Designing a nanobody against a DUF1851 domain-containing protein

Target, the DUF1851 domain-containing protein: MAWNGATVDTTAWIEHRRGLDGELLGWMRPEGDAFVVIDLLGRERTEALDWLAAEEFLEELGIGYLADKYELKLETGQWQPVRIIEVSTAVISLKQEDCGDMTAPSVYYRASFPMDERELRPAA

Starting nanobody, numbered sequentially along its chain: EVQLVESGGGLVQAGESLRLSCAASGSISDALLIGWYRQPPGKQREGVAAIEGDDKTYYAESVKGRFAISKANAKNTVYLQMNSLRPEDTAVYYCKVDKGGKTYWGQGTQVTVSS

Here is the predicted structure of the unmutated complex.
């Protein structure tokens, strides 16, 4: 199924990858003489920062937040616990949280990129 | 898909100048950001200078006023003019091109500044 939600224009986003291992950490979007940091969920994490400060912010941020717990708003209006399994600028792919129940069926969802907290939110 | 080759490194004395070149195998006129990074002995790679497609430039504080980044789109080449070199500028220098949603790195050129 194609995701038909609103798409963001990422063509001016500059990738920042960790060292020589190539792990994508996120993007810098130029804004005046500075850069706004954008994480792998498409969230703007900072106001505009100096070039090297933006790179350093992405290095310190890492990608560990992808392993956090999230909730997805279902069509019923219910918030379903989910885990992120894959991200791209087209879609955020999610799996229903099974809480270690190996008999639970695998249920998958898709959410828009960038992350919209009305649809997908961190579980605190 | 873009190969980058740095050149112009070498051994110089403090206070001297060097000019590094980074030749690209493809067009750089549509690059979003092009930069020079360096890795000093025993330290992590650090940013030195960057230039956007509209020629806006950025510099690390430690090199402002001494180094100048420029590019010649018709030659697919980026330059780093390094003046008033100091021993702490000793490093392997790499160029990086961010283009088309991808990042490309050169293999590096050694700069050694003796006191």
């Amino acid at each position: 199924m194609a995701w038909n939600g609103a798409t963001v224009d990422t063509t001016a986003w500059i990738e920042h990858r960790r060292g020589l291992d190539g792990e994508l950490l996120g993007w810098m979007r130029p804004e005046g003489d500075a850069f706004v940091v954008i994480d792998l969920l498409g969230r703007e994490r900072t106001e505009a920062l100096d070039w090297l400060a933006a790179e350093e912010f992405l290095e310190e941020l890492g990608i560990g937040y992808l392993a956090d717990k999230y909730e997805l708003k279902l069509e019923t209006g219910q918030w379903q616990p989910v885990r992120i399994i894959e991200v791209s600028t087209a879609v955020i792919s999610l799996k229903q949280e099974d809480c270690g129940d190996m008999t639970a069926p695998s249920v998958y969802y898709r959410a828009s990129f960038p992350m919209d907290e009305r649809e997908l939110r961190p579980a605190a | 898909e873009v190969q980058l080759v740095e050149s112009g490194g070498g051994l110089v004395q403090a206070g001297e100048s060097l000019r590094l070149s980074c030749a690209a195998s493809g067009s750089i006129s549509d690059a979003l950001l092009i930069g020079w990074y360096r890795q000093p002995p025993g330290k992590q790679r650090e940013g030195v200078a960057a230039i956007e497609g509209d020629d806006k430039t950025y510099y690390a504080e430690s090199v402002k006023g001494r180094f100048a980044i420029s590019k010649a789109n018709a030659k697919n080449t980026v330059y780093l003019q390094m003046n008033s070199l100091r021993p702490e500028d000793t490093a392997v220098y790499y160029c990086k091109v961010d283009k088309g949603g991808k990042t490309y790195w050169g293999q590096g050129t050694q700069v050694t500044v003796s006191s």

Every structure and outcome here is a computer prediction, and none comes from the laboratory.

1. How does K102A affect this binder compared with the starting design? It probably outperforms it, so the replacement is carried forward. This CDR3 position only grazes target E15, whether as lysine or alanine, and the contacts do not explain the gain.

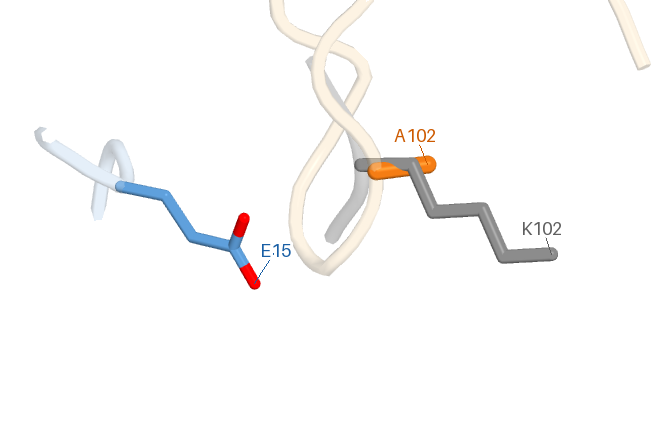
K102A beside target E15, with the old side chain gray, the new one orange and target residues blue. In every panel, a dashed line is a polar contact in that particular model; some don't hold up in repeat predictions, and the text doesn't count them.

2. What is the call on G101Y: keep, cut or indifferent? Cut; predicted binding worsens sharply. Binder G101, in CDR3, lies at the fringe of target E15, and with tyrosine there the nanobody has no reliable placement. The loop may be unable to accommodate a large ring.

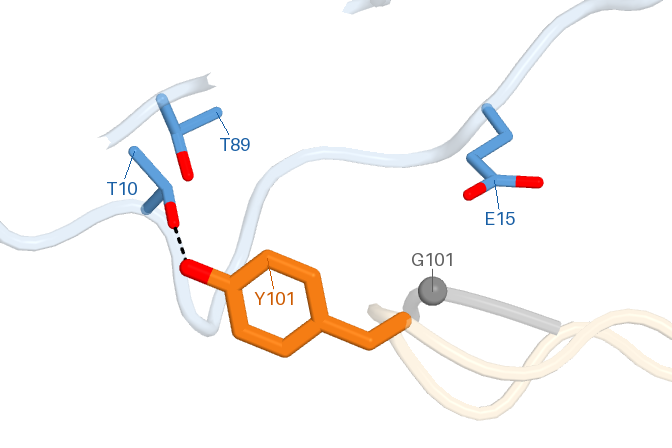
G101Y with target T10, E15 and T89.

3. Do L32M and Y59A together make a better binder? No, they are predicted to make a much worse one. Binder L32, in CDR1, rests against target A12 and I14, while binder Y59, in CDR2, only brushes target W51. The variant has no convincing bound arrangement, and neither replacement can be blamed individually.

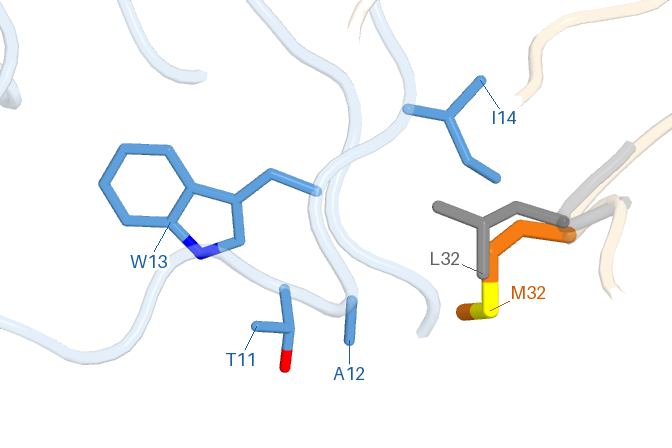
L32M, laid onto the earlier design's pose, with target T11, A12, W13 and I14.

4. Would L32V be worth keeping for binding purposes? No, modelled binding declines steeply, and the docking becomes uncertain. Valine is hydrophobic like leucine but shorter, so it may fail to reach across target A12 and I14.

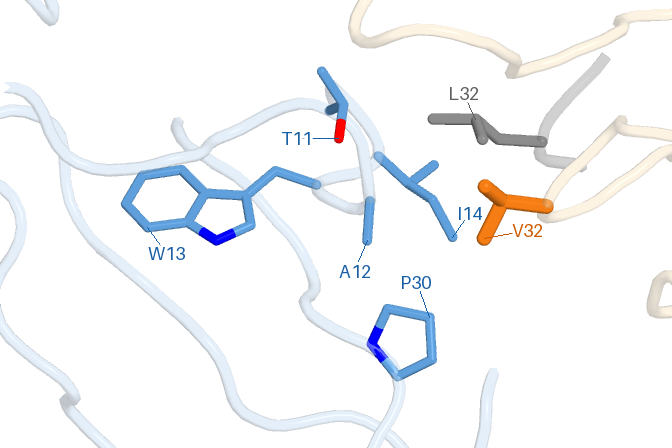
L32V with target T11, A12, W13, I14 and P30.

5. Would you expect L32F with Y59F to destabilise the complex? Yes, it is likely to be severely destabilised. An aromatic ring replaces the leucine against target A12 and I14, and the tyrosine near target W51 loses its hydroxyl. No dependable pose emerges, and this variant cannot separate the two effects.

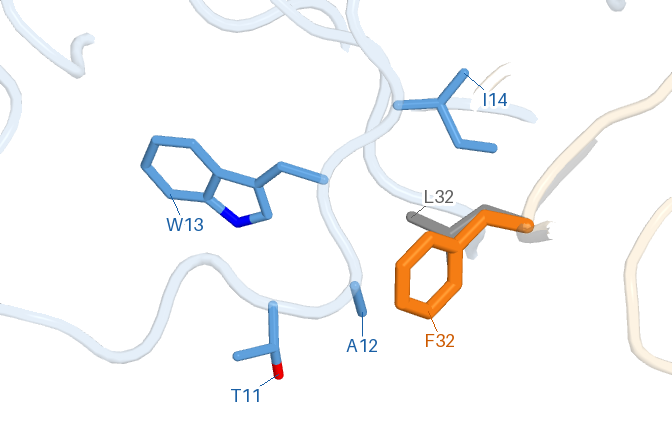
L32F, laid onto the earlier design's pose, with target T11, A12, W13 and I14.

6. How does L32N compare with the best design so far? It probably underperforms. Asparagine still lies against target I14 but lets go of target A12. Its branched shape resembles leucine's, which may preserve the pose, while its polar amide is a poorer partner for this hydrophobic patch.

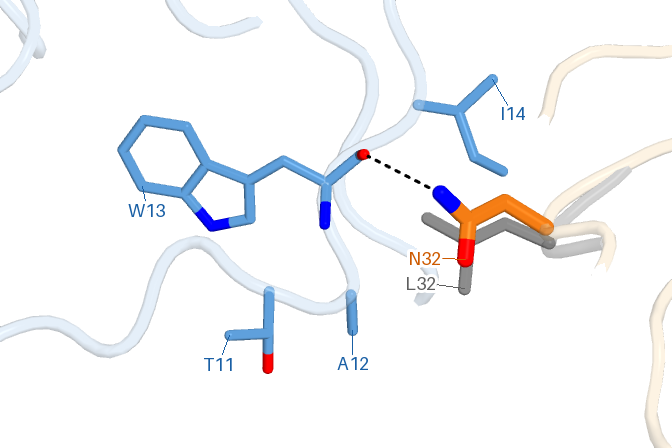
L32N with target T11, A12, W13 and I14.

7. Should L33P be kept, cut or met with indifference? Cut; computed binding is far weaker. Binder L33, in CDR1, also leans on target I14, and with proline no trustworthy complex forms. Proline shortens the side chain and restricts the backbone, and either change could disturb this contact.

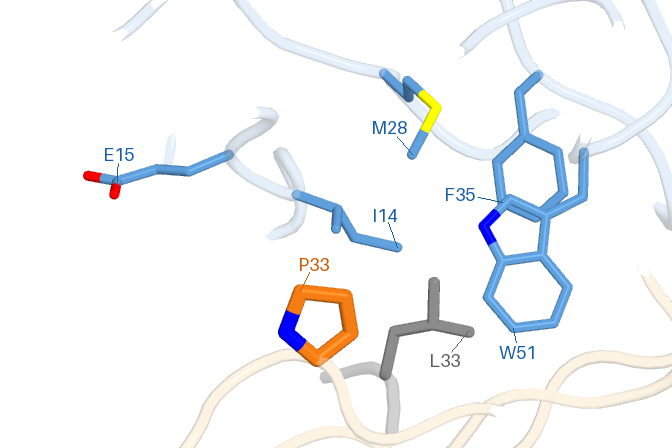
L33P with target I14, E15, M28, F35 and W51.

8. Does K56N make this a better binder? No, the prediction is for a worse one. In CDR2, K56 lies against target D33, forms a salt bridge with it and hydrogen-bonds to the backbone of target G32. Asparagine manages only a hydrogen bond to D33. Binder L33 gains contact with target F35, and binder Y58 bonds to the backbone of target D33, but these apparently do not make up for lysine's reach and charge.

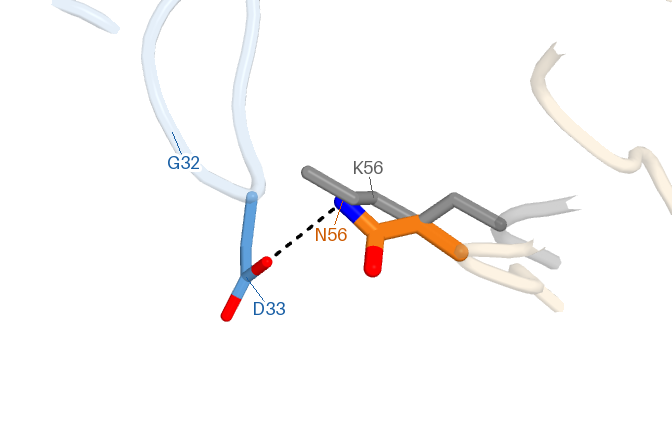
K56N with target G32 and D33.

9. Would Y58H and A102G together be worth adopting? Yes, predicted binding improves, and both are carried forward. In CDR2, histidine keeps tyrosine's packing against target F35 and W51 while releasing target D33. Glycine gives up the slight touch on target E15, and binder E52 now meets target F35. The smaller ring may sit more comfortably, but neither replacement can claim the gain alone.

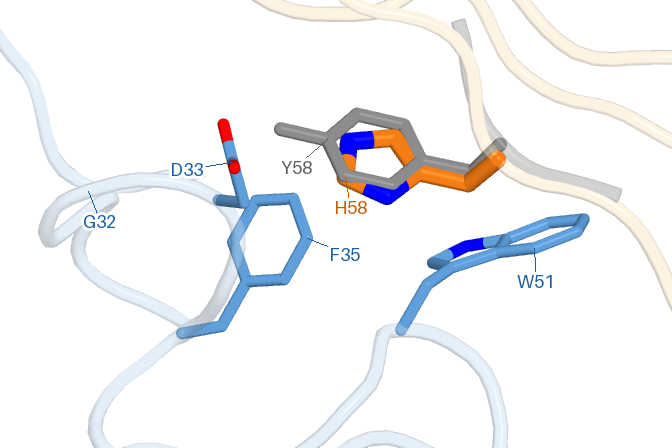
Y58H with target G32, D33, F35 and W51.

10. Would you expect G53S to destabilise the complex? No, its stability likely stays about the same. Neither glycine nor serine at this CDR2 position makes lasting contact with the target, so the best design so far stands.

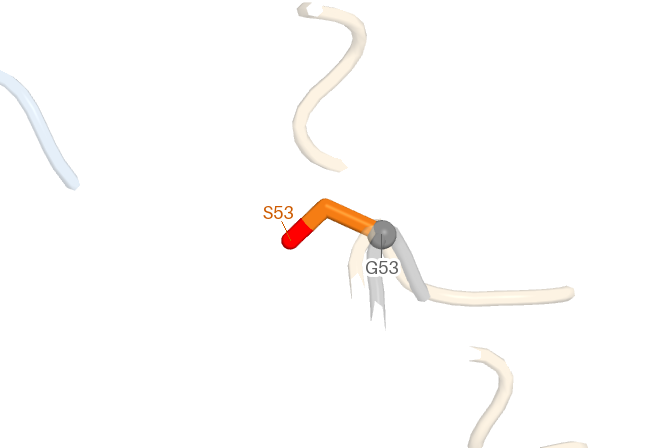
G53S, with no target residue close enough to be drawn.

11. How do A50R and E52F together affect the binder? It probably falls far below the best design so far. In CDR2, A50 sits against target W51 and E52 against target F35. With both enlarged, the nanobody finds no credible pose. Crowding is plausible, though it could come from either replacement.

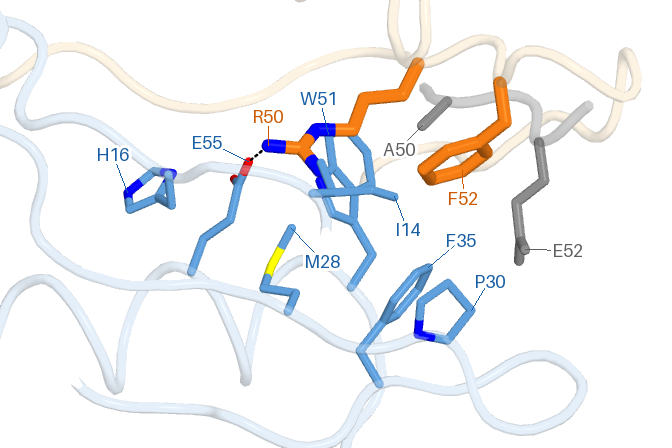
A50R and E52F with target I14, H16, M28, P30, F35, W51 and E55.

12. What is the call on E52A: keep, cut or indifferent? Indifferent; modelled binding is flat, and E52 stays. Alanine loses the contact with target F35 at no evident cost, suggesting that this contact contributes little.

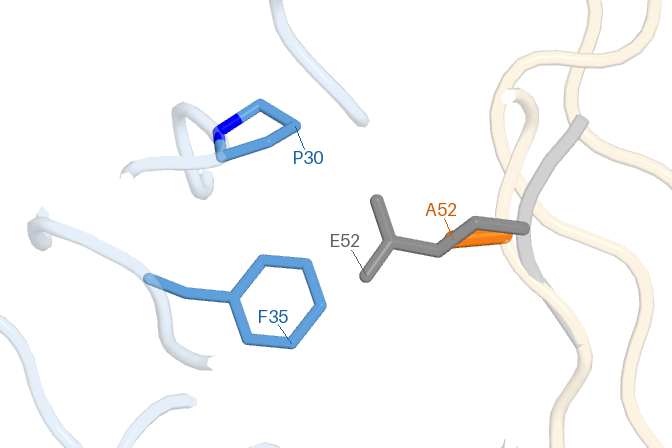
E52A with target P30 and F35.

13. Does H58W make a better binder? No, it is predicted to make a far worse one. Tryptophan keeps histidine's contacts with target F35 and W51 and adds target D33, A34 and D50. Touching more of the target is no guarantee of a better fit, and the larger ring may be forced against these neighbours.

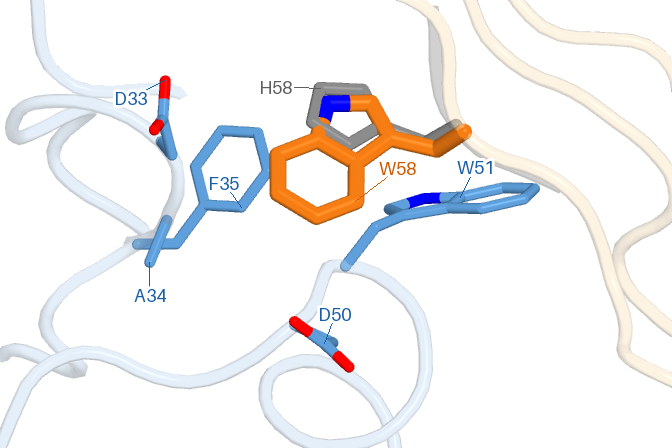
H58W with target D33, A34, F35, D50 and W51.

14. Would L32F be worth keeping on its own? No, predicted binding drops steeply. Leucine's fit against target A12 and I14 gives way to an unresolved pose, even with binder Y59 intact. The patch seems to need a particular shape as well as hydrophobicity.

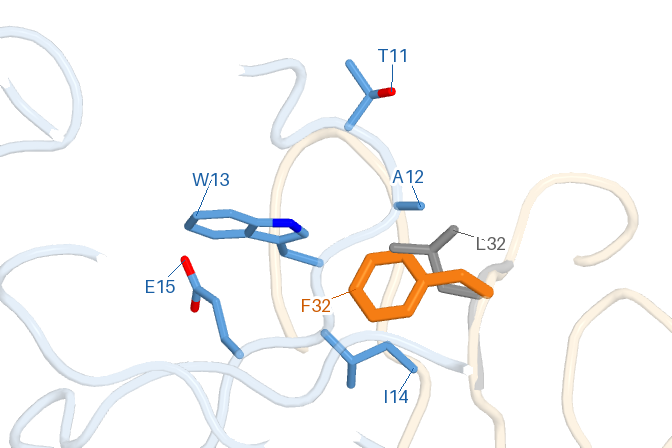
L32F, laid onto the earlier design's pose, with target T11, A12, W13, I14 and E15.

15. Would you expect D98N to destabilise the complex? No, it is likely stabilised, and the replacement is carried forward. In CDR3, asparagine keeps aspartate's packing against target I14 and adds a hydrogen bond to the backbone of target E15. The backbone of binder T103 now bonds to E15 too. The amide can donate a hydrogen bond where aspartate ordinarily cannot, and removing a negative charge near a glutamate may also help.

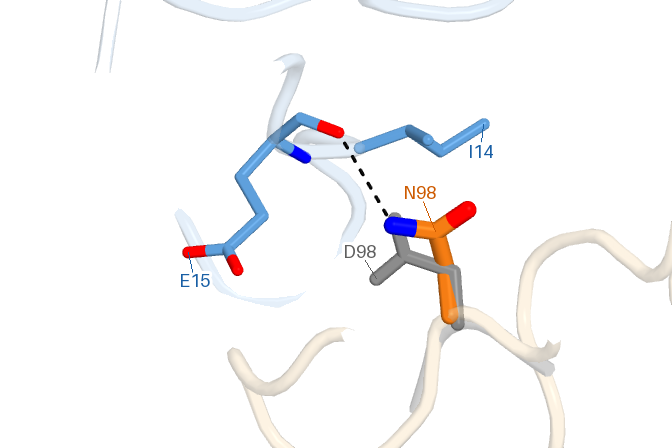
D98N with target I14 and E15.

16. How does A50W compare with the best design so far? It probably performs far worse. Alanine tucks against target W51, whereas tryptophan leaves the binder without a well-defined position. There appears to be too little room for a bulky side chain here.

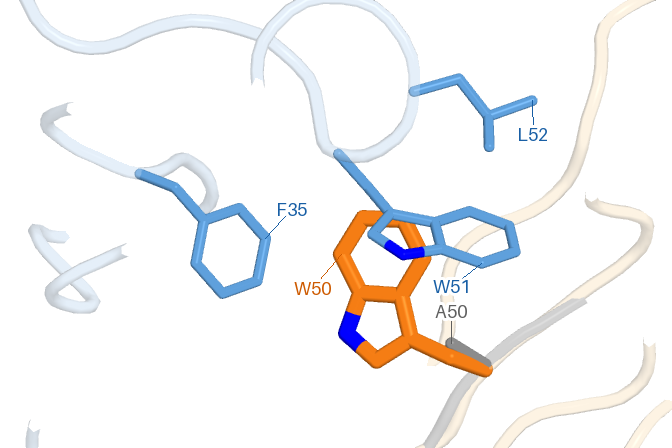
A50W, laid onto the earlier design's pose, with target F35, W51 and L52.

17. Should E52I be kept, cut or met with indifference? Cut; computed binding worsens. Isoleucine retains the contact with target F35 and reaches target I14, while binder K56 regains its salt bridge with target D33. These contacts look favorable and do not account for the decline.

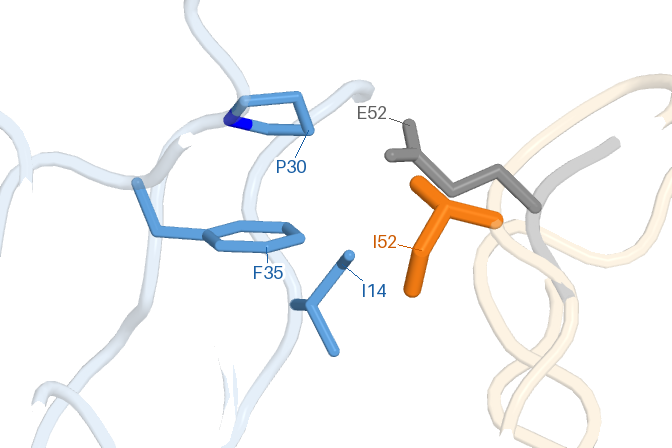
E52I with target I14, P30 and F35.

18. Does G101N make a better binder? No, it is predicted to be no different, and G101 stays. Asparagine, like glycine, only skims target E15. Glycine therefore seems dispensable here, and the earlier trouble with tyrosine more likely reflects its bulk.

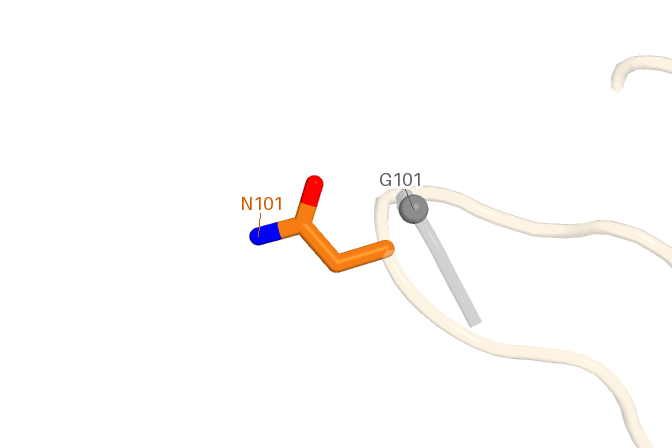
G101N, with no target residue close enough to be drawn.

19. Would L33M be worth keeping for binding purposes? Not especially; predicted binding barely changes, and L33 stays. Methionine preserves the packing against target I14 and extends to target F35. A flexible hydrophobic chain seems an adequate substitute, but the added contact brings no apparent benefit.

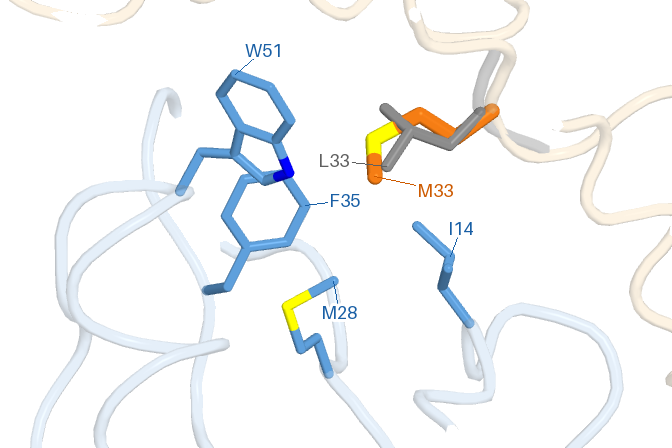
L33M with target I14, M28, F35 and W51.

The best design overall is variant 15, which differs from the start by Y58H, D98N and K102G. It is predicted to bind far better than the starting nanobody, with a confidently modelled interface.

Final nanobody: EVQLVESGGGLVQAGESLRLSCAASGSISDALLIGWYRQPPGKQREGVAAIEGDDKTHYAESVKGRFAISKANAKNTVYLQMNSLRPEDTAVYYCKVNKGGGTYWGQGTQVTVSS

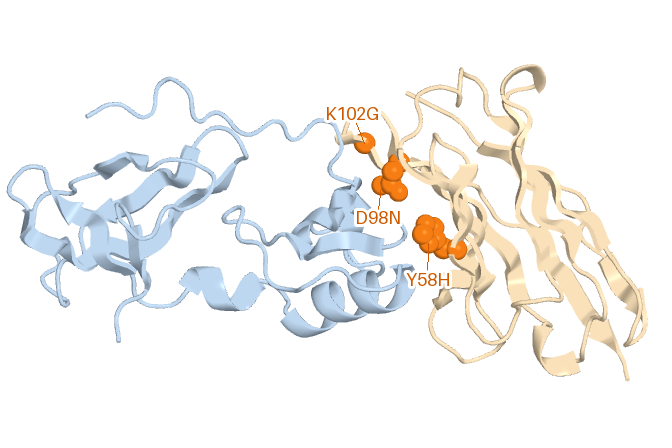
The whole final complex, with the target pale blue, the binder pale orange and side chains that differ from the start as orange spheres.

The predictions favor a close hydrophobic fit around target A12 and I14. Binder position 32 prefers leucine to the shorter, aromatic and polar alternatives tried, while position 33 accepts leucine or methionine. Beside them, a neutral amide at binder position 98 and binder T103 supply hydrogen bonds to target E15.

Against target F35 and W51, the predictions favor a small alanine at binder position 50 and a modest ring such as histidine at 58. Lysine is preferred to asparagine at binder position 56, where it reaches the backbone of target G32. Binder Y37 meets target W51 and E55, and binder K96 forms a salt bridge with E55, although neither was varied.

The replacements to avoid in this binder are tryptophan at 50 or 58, tyrosine at 101, proline at 33 and isoleucine at 52. In these predictions, side chains that suit the available space matter more than a longer list of contacts.